# Nanobody edits against a Dyadobacter carboxypeptidase regulatory-like domain-containing protein

The target was a carboxypeptidase regulatory-like domain-containing protein from Dyadobacter sp. CECT 9275.

Target sequence, possibly a single domain: MLKILRLTPAFVGLSCGKDFPDAPTIVTGEVIDEAGAPVSGVLFILLGTKNSGLGSVSIFKETDESGINGKFHIEKVIPNDSKTTELLPADNEFYTFGLTHNIFLKKGDQYIILGNSIPIVPDKYGMTLIYRFKVVKK

Starting nanobody, numbered sequentially like the target: QVQLVESGGGLVQSGDSLRLSCTASGRNFRSYDMGWYRQAPGKRRELVADIDTNGNTIYADSVKGRFTISRDNTKDTVYLQMNSLKPEDTAVYYCNAWHKRRYPAYWGKGTQVTVSS

Predicted complex (target, then binder):
Amino acid sequence: MLKILRLTPAFVGLSCGKDFPDAPTIVTGEVIDEAGAPVSGVLFILLGTKNSGLGSVSIFKETDESGINGKFHIEKVIPNDSKTTELLPADNEFYTFGLTHNIFLKKGDQYIILGNSIPIVPDKYGMTLIYRFKVVKK
Amino acid sequence: QVQLVESGGGLVQSGDSLRLSCTASGRNFRSYDMGWYRQAPGKRRELVADIDTNGNTIYADSVKGRFTISRDNTKDTVYLQMNSLKPEDTAVYYCNAWHKRRYPAYWGKGTQVTVSS
């Protein structure tokens, strides 16, 4: 009687081999200034690409801005055909990173200047990833 | 150095259509991904649509099937055709020029779209 009901979708889904998790990858965090106060209005992009011929093409672009509390939150179920996934801060009318402001990523106990983007490797898909940024006026 | 100027916003009724235009001044329009973002009162800015240099498009789930982004590289212009407008589409719409490997990004000053019920 319960044989089919005990075969949950999770068991059936595991036989697909190289498939990425059905669970969303959650990318969240906070942005502070030099005084430790929250920084609002920083635009974050979670960008995915796939192969297209000899190059690549963007297949998803999920965004959020840091709020009054300095926090941002992005969720995405990463498509199986995603070759790369990365998180990057985008310039806007308030912040031009490298010109009006610098943005730093917390690594261990230190904030290190963020040069480009933060790659998200496939073994992190389906997890909650927490990032801390510092934005400093130049 | 790129300047972006949006046009085509206005006050419309639910179910109406609008077409936004964004004209770039400066060089290398064809080298940028172009996008439309929107910000409603009290809300964070969100991506609406993006079109890459090859014409591939990405849409927010909330606008799929209703909105169409297109570009004309001969006129340095990106368009947003907005059909079946809803009051929830009320926002300032911003044009964006963006290059993944290079920062800076460029933004327009926005154009207001208001959809009454």
């Amino acid at each position: 009687m319960l044989k089919i009901l005990r075969l949950t979708p999770a068991f059936v889904g595991l036989s697909c081999g190289k498939d990425f998790p059905d669970a969303p990858t959650i990318v969240t965090g906070e942005v502070i200034d030099e005084a430790g106060a929250p920084v609002s209005g920083v635009l974050f992009i979670l960008l995915g690409t796939k192969n297209s011929g000899l190059g690549s093409v963007s297949i998803f672009k999920e965004t959020d801005e840091s709020g009054i509390n300095g926090k941002f939150h992005i969720e995405k179920v990463i498509p199986n055909d995603s070759k790369t996934t990365e998180l990057l801060p985008a310039d806007n009318e308030f912040y031009t990173f490298g010109l009006t402001h610098n943005i730093f990523l917390k690594k261990g106990d230190q904030y290190i200047i963020l040069g480009n983007s933060i790659p998200i490797v496939p073994d992190k898909y389906g997890m909650t990833l927490i990032y801390r940024f510092k934005v400093v006026k130049k | 150095q790129v300047q972006l100027v949006e046009s085509g916003g206005g006050l419309v009724q639910s179910g109406d259509s609008l077409r936004l235009s964004c004209t770039a001044s400066g060089r290398n329009f064809r080298s940028y991904d172009m996008g439309w973002y929107r910000q409603a009162p009290g809300k964070r800015r969100e991506l609406v649509a993006d079109i890459d240099t090859n014409g591939n498009t990405i849409y927010a789930d909330s606008v799929k099937g209703r909105f169409t982004i297109s570009r004309d590289n001969t006129k340095d212009t990106v368009y947003l055709q907005m059909n079946s407008l809803k009051p929830e589409d009320t926002a300032v719409y911003y044009c964006n020029a963006w290059h993944k490997r290079r920062y800076p990004a460029y933004w327009g000053k926005g154009t207001q779209v208001t959809v009454s019920s």

All structures and binding effects described here were predicted by computation, and none was measured.

## Round 1: N56K and Y103Q

Binder N56, in CDR2, rested against target V57, while Y103, in CDR3, only grazed target P89, D91 and G115. Had these edits been adopted, the target would have been held about equally tightly, according to the prediction. They were not kept.

K56 still met target V57 and Q103 settled against target D91, while binder W98 lost target L47. The new lysine found no acidic partner, which may explain why its charge added little.

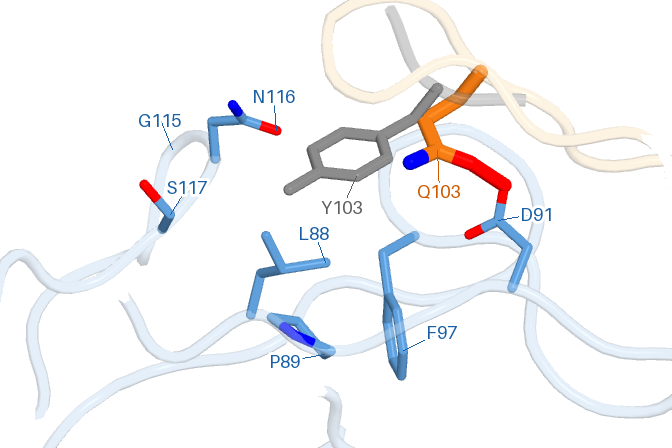
Y103Q beside target P89, D91 and G115, with the old side chain gray, the new one orange and target residues blue. Dashes in these pictures mark polar contacts in a single prediction; the text counts only contacts that most of the models share.

## Round 2: D52F, I58V and P104T

Binder I58 lay along target strand residues S58, I59 and F60. D52 brushed target V57 and S58, and P104 brushed target D91. For this variant, the predicted strength of binding shrank, and the working design stayed unchanged.

The variant could not be placed reliably on the target. A shorter side chain at 58 may have loosened the fit to the strand, but any of the edits could have been responsible.

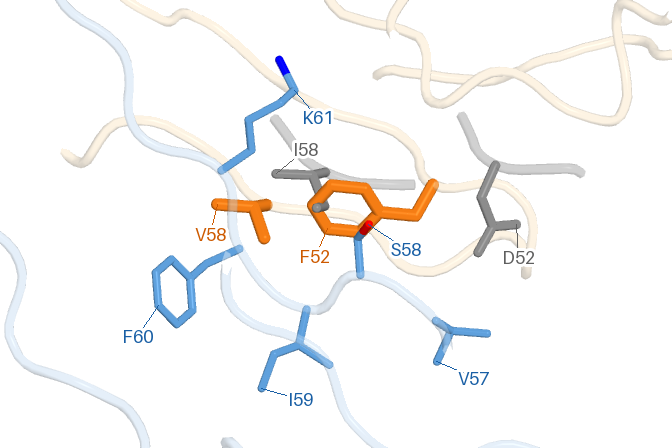
I58V and D52F beside target residues V57 through K61.

## Round 3: I58L and K100I

Binder I58 covered target S58 through F60, and K100 in CDR3 touched target L47 and formed a salt bridge with target E86. With these edits in place, the modelled target was engaged worse than by the working design, so both were dropped.

L58 kept the same partners. I100 met target L88 but had no charge to pair with E86. That lost pairing, or leucine's different branching, could have accounted for the decline.

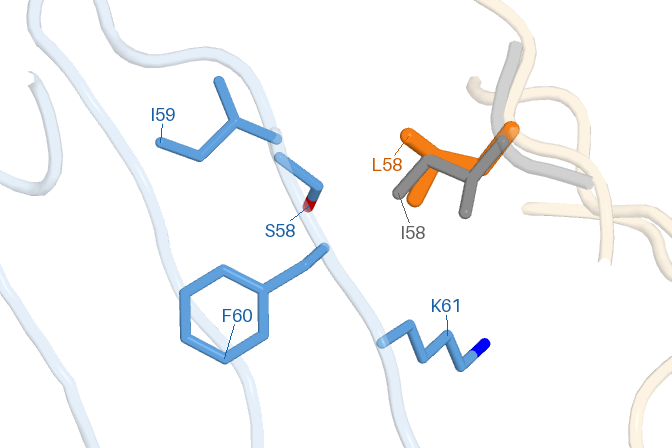
I58L beside target S58, I59, F60 and K61.

## Round 4: N56L, Y103Q and A105F

Binder N56 touched target V57, and Y103 skimmed target P89, D91 and G115. A105 sat against target D91 and hydrogen-bonded to it through its own backbone. The set amounted to a predicted downgrade to binding and was left behind.

No trustworthy arrangement of the complex emerged. Y103Q had been tolerated in round 1, so suspicion fell on L56, F105 or the combination, with no contacts to settle it.

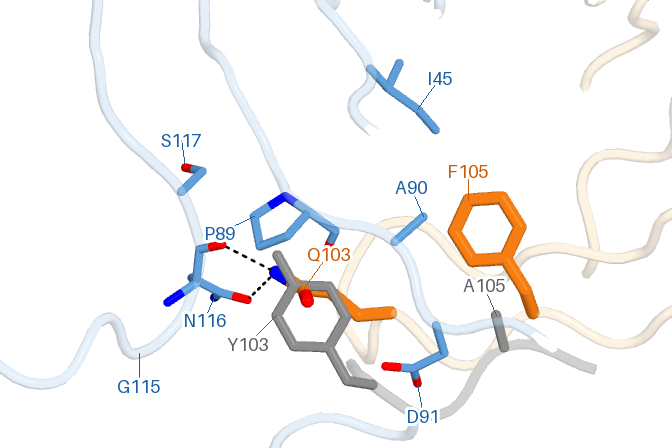
Y103Q and A105F near target I45, P89, A90 and D91.

## Round 5: D52M, K100Y and Y103F

Binder D52 and Y103 sat at the fringe of the interface, near target S58 and D91 respectively, while K100 met target L47 and paired with E86. In the calculations, these edits appeared to compromise binding, and they were discarded.

M52 reached target S58, F103 reached target T96, and binder W98 gained target K61. Y100 kept target L47 but offered E86 a hydrogen bond in place of a salt bridge. As in round 3, losing that charge pair was a plausible cost.

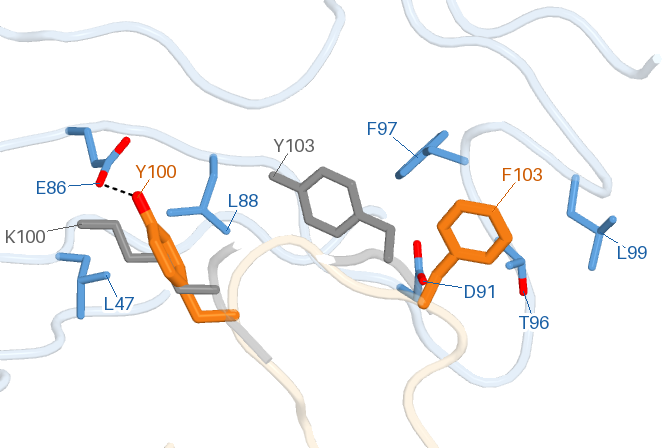
K100Y and Y103F near target L47, E86, D91 and T96.

## Round 6: D52Q, N56F and W98F

Binder D52 hardly reached target V57 and S58, N56 leaned on target V57, and W98 in CDR3 lay against target L47 and L88. With this set adopted, the target was predicted to be held more tightly. It became the working design.

Q52 pressed against target S58 and hydrogen-bonded to its backbone, as a longer amide side chain can. F56 spread over target V57, S58 and I59, and F98 met target I45, K61 and L88. Fuller coverage of the strand probably helped, though the credit belonged to the set.

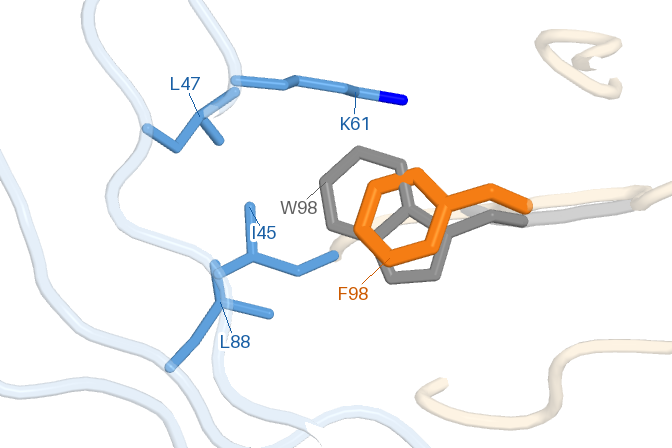
W98F among target I45, L47, K61 and L88.

## Round 7: I58V, F98Y and Y103N

Binder I58 now spanned target S58 through K61, F98 touched target I45, K61 and L88, and Y103 had no consistent partner. For this variant, computed binding strength shrank sharply, and the working design stood.

The complex had no dependable geometry. I58V had now featured in two such results, hinting that the strand needed isoleucine's extra carbon, although other edits accompanied it each time.

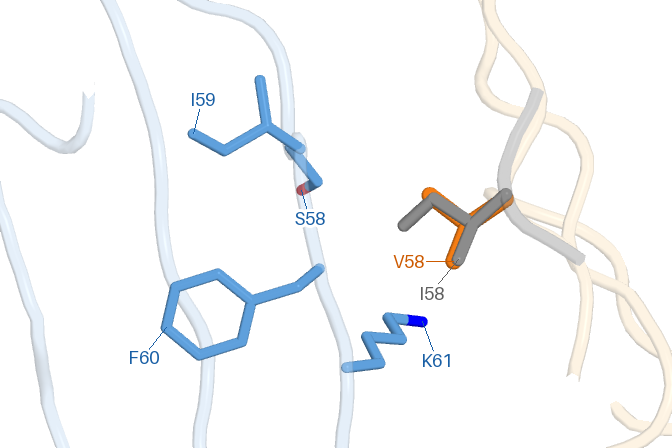
I58V beside target S58, I59, F60 and K61.

## Round 8: I58Y and K100Y

Binder I58 lay along target S58 through K61, while K100 touched target L47 and was salt-bridged to E86. With both tyrosines in place, the target was predicted to be engaged far worse than by the working design. Neither was retained.

The binding position was too uncertain to interpret. A bulky ring at 58 may have crowded the strand, and the charge at 100 was again removed.

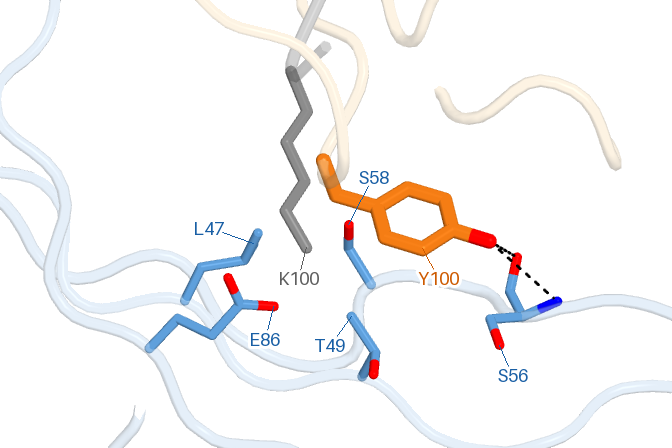
K100Y near target L47, T49, S56, S58 and E86.

## Round 9: D50N and A105V

Binder D50, in CDR2, formed a salt bridge with target K61, and A105 rested on target D91. The pair was a steep downgrade to predicted binding and was set aside.

Again the nanobody found no reliable placement. Asparagine has nearly aspartate's shape without its charge, so losing the K61 pairing was a reasonable suspect. A poor fit of the branched valine was also possible.

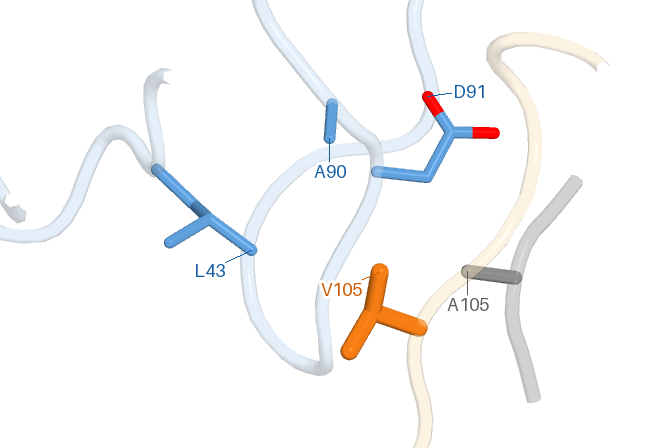
A105V beside target L43, A90 and D91.

## Round 10: P104R and A105W

Both binder residues faced target D91, P104 only glancingly and A105 more closely. As modelled, these edits appeared to boost binding greatly, and both entered the working design.

R104 formed a salt bridge with target D91 and hydrogen-bonded to the backbone of target F97. W105 covered target I45, L88, A90 and D91, with a backbone hydrogen bond to D91. Binder Y103 gained target L88, while binder L47, F98 and K100 lost contact with target K61, L88 and L47 respectively. Pairing an acidic residue while burying the adjacent hydrophobic patch probably outweighed those losses.

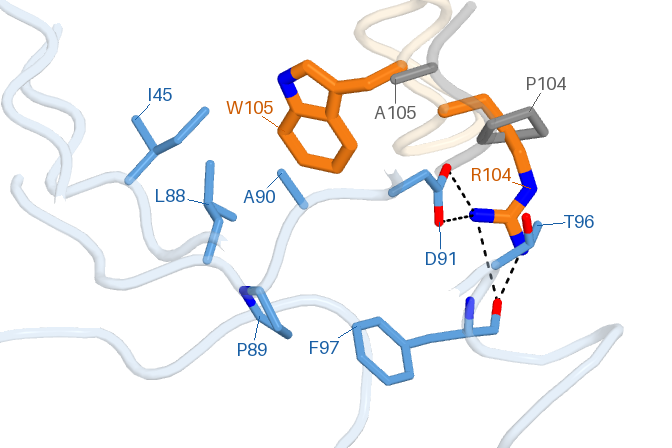
A105W and P104R among target I45, L88, A90, D91 and F97.

## Round 11: Q52D and R104P

These edits restored starting residues. Binder Q52 had hydrogen-bonded to the backbone of target S58, and R104 had engaged target D91 and F97. Had the reversions been adopted, the target would have been held much more weakly in the model, so Q52 and R104 stayed.

D52 merely grazed target V57 and S58, and P104 touched only target T96. Binder K100 regained its salt bridge to target E86, but binder R45, F56 and Y103 lost contacts. The polar bonds from 52, 104 or both seemed to matter even with W105 present.

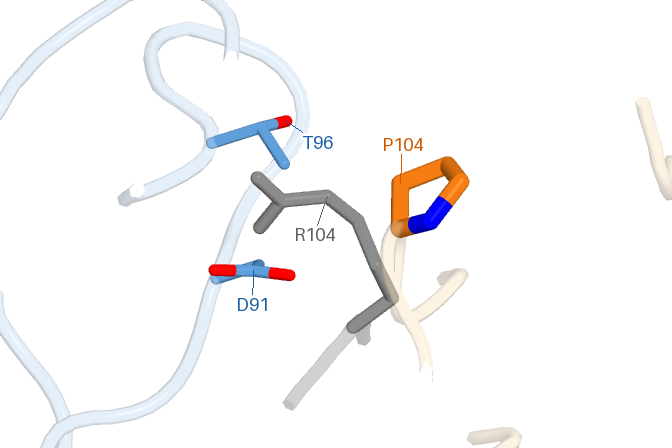
R104P near target D91 and T96, with the old binder laid onto the new pose.

## Round 12: F98D, R104T and W105S

Binder F98 by now only brushed target K61. R104 bonded to target D91 and F97, and W105 covered target I45, L88, A90 and D91. For this variant, the expected strength of binding fell steeply, and it was abandoned.

No convincing complex formed in the prediction. Threonine and serine could supply neither the positive charge nor the broad ring, and D98 may have put an acid too near hydrophobic surface.

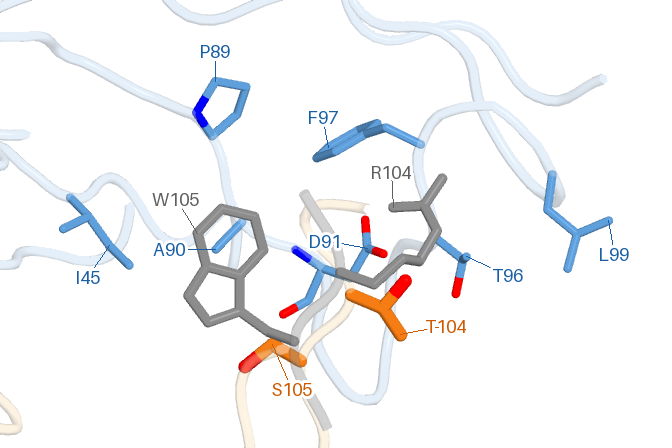
W105S and R104T near target I45, A90, D91 and F97.

## Round 13: Q52H, F56L and W105Y

Binder Q52 bonded to the backbone of target S58, F56 touched target K50, V57 and I59, and W105 lay over target I45, L88, A90 and D91. With these edits in place, predicted engagement was far worse than for the working design, which was kept.

H52 and L56 touched only target V57, and binder R45 lost its backbone hydrogen bond to target T63. Y105 retained all of tryptophan's partners. The missing bond to S58 was a likely cost, though the smaller ring at 105 may also have buried less surface.

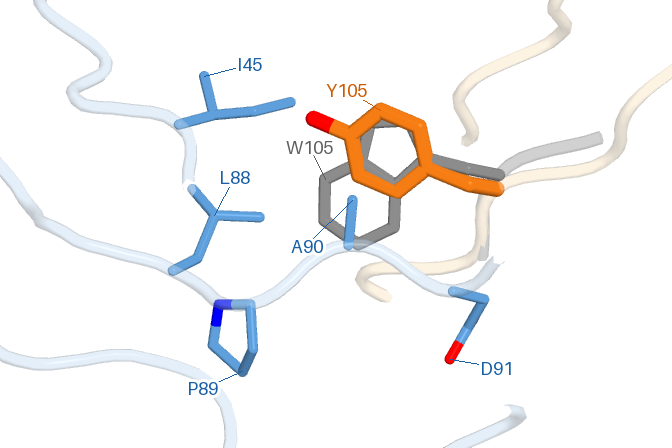
W105Y against target I45, L88, P89, A90 and D91.

## Round 14: F56Y, F98Y and Y103M

Binder F56 met target K50, V57 and I59, F98 skimmed target K61, and Y103 touched target L88 and N116. These edits came out roughly neutral for computed binding and were not carried forward.

Y56 and Y98 reproduced the phenylalanines' contacts, and M103 kept target L88 alone. The added hydroxyls apparently had room but no useful partner, and position 103 seemed not to need a ring.

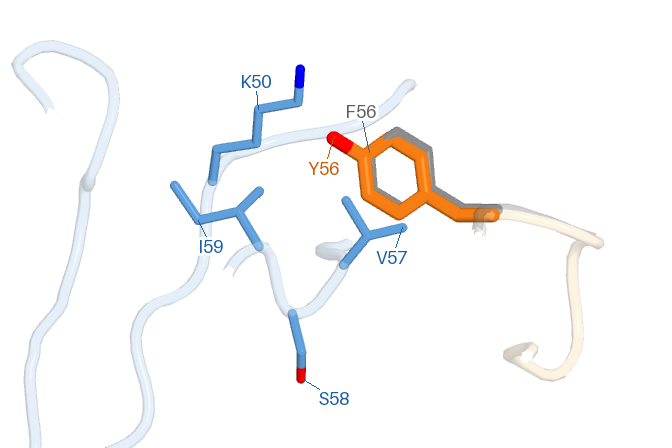
F56Y beside target K50, V57, S58 and I59.

## Round 15: D50R, Y103K and R104I

Binder D50 paired with target K61, Y103 touched target L88 and N116, and R104 bonded to target D91 and F97. By the prediction, the set appeared to compromise binding severely, and it was dropped.

The variant's placement was unreliable. R50 would have faced target K61 with a like charge, and I104 could not pair with target D91, so disrupted charge complementarity was the likeliest explanation.

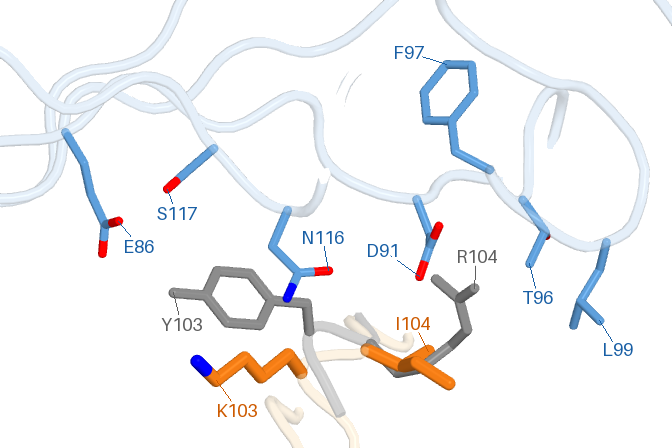
Y103K and R104I near target E86, D91, F97 and N116, with the variant laid onto the earlier design's pose.

## Round 16: I58V and Y103P

Binder I58 rested on target S58, I59 and F60, and Y103 on target L88 and N116. Had this pair been adopted, the predicted hold on the target would have been much weaker. The working design remained.

V58 only just reached target S58 and I59, and P103 kept target L88. Binder F56 lost target I59, R45 lost its bond to target T63, and R104 lost its bond to target F97. A new salt bridge from binder D33 to target K61 and extra F98 contacts did not compensate. Valine seemed too short for the strand, and proline may have distorted CDR3.

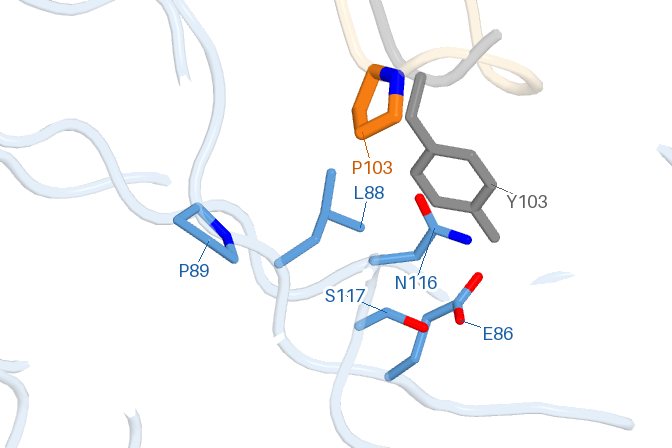
Y103P near target E86, L88, P89 and N116.

## Round 17: F56P and Y103V

Binder F56 lay against target K50, V57 and I59, and Y103 against target L88 and N116. For this variant, the predicted strength of binding grew, and it became the working design.

P56 touched only target V57, and V103 only target N116. Binder L47 regained target K61, while Q52 lost target V57 and R45 lost its bond to target T63. These contacts did not explain the gain. Proline may have stiffened CDR2, but that remained conjecture.

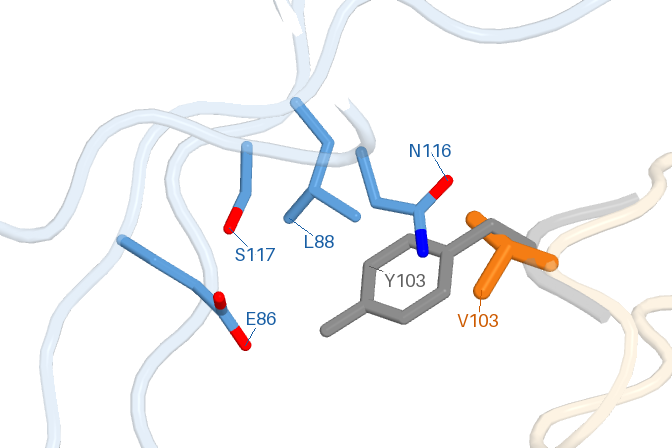
Y103V near target E86, L88, N116 and S117.

## The resulting design

The round 17 variant was the best overall, with a confidently modelled interface and far better predicted binding than the start. It carried D52Q, N56P, W98F, Y103V, P104R and A105W.

Final sequence: QVQLVESGGGLVQSGDSLRLSCTASGRNFRSYDMGWYRQAPGKRRELVADIQTNGPTIYADSVKGRFTISRDNTKDTVYLQMNSLKPEDTAVYYCNAFHKRRVRWYWGKGTQVTVSS

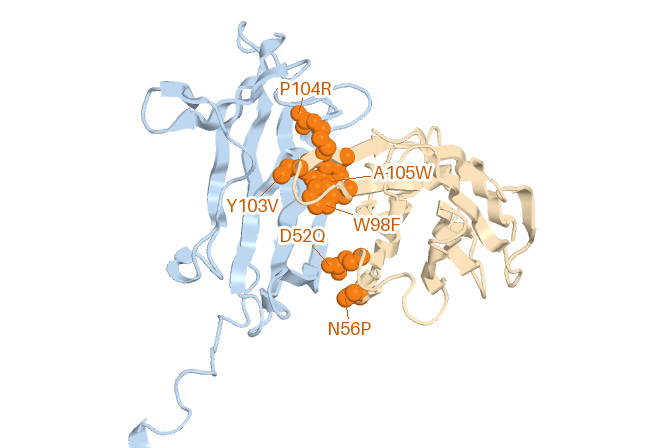
The whole final complex, with the target pale blue, the binder pale orange and side chains that differ from the start shown as orange spheres.

## What the predictions favored

In CDR3, the predictions favored arginine at binder 104, pairing with target D91 and bonding to the F97 backbone, together with tryptophan at 105 over target I45, L88 and A90. In CDR2, they favored aspartate at 50 opposite target K61, glutamine at 52 for the backbone of target S58, and isoleucine at 58 along target S58 through F60.

The unedited framework also carried the interface. Binder R44 and R45 paired with target D64 and E93 respectively, binder L47 touched target K61, and W107 lay against target L43 and N92 while bonding to the D91 backbone.

Binder positions 56 and 103 were more permissive, with proline and valine together doing best, and 98 tolerated phenylalanine or tyrosine. K100 was absent from the final interface, although the earlier variants replacing it all fared worse.

The predictions argued against removing or reversing the charges at 50 and 104, giving up Q52, shrinking W105, or replacing I58 with valine, leucine or tyrosine. Because every round combined edits, these preferences remained inferences about individual positions.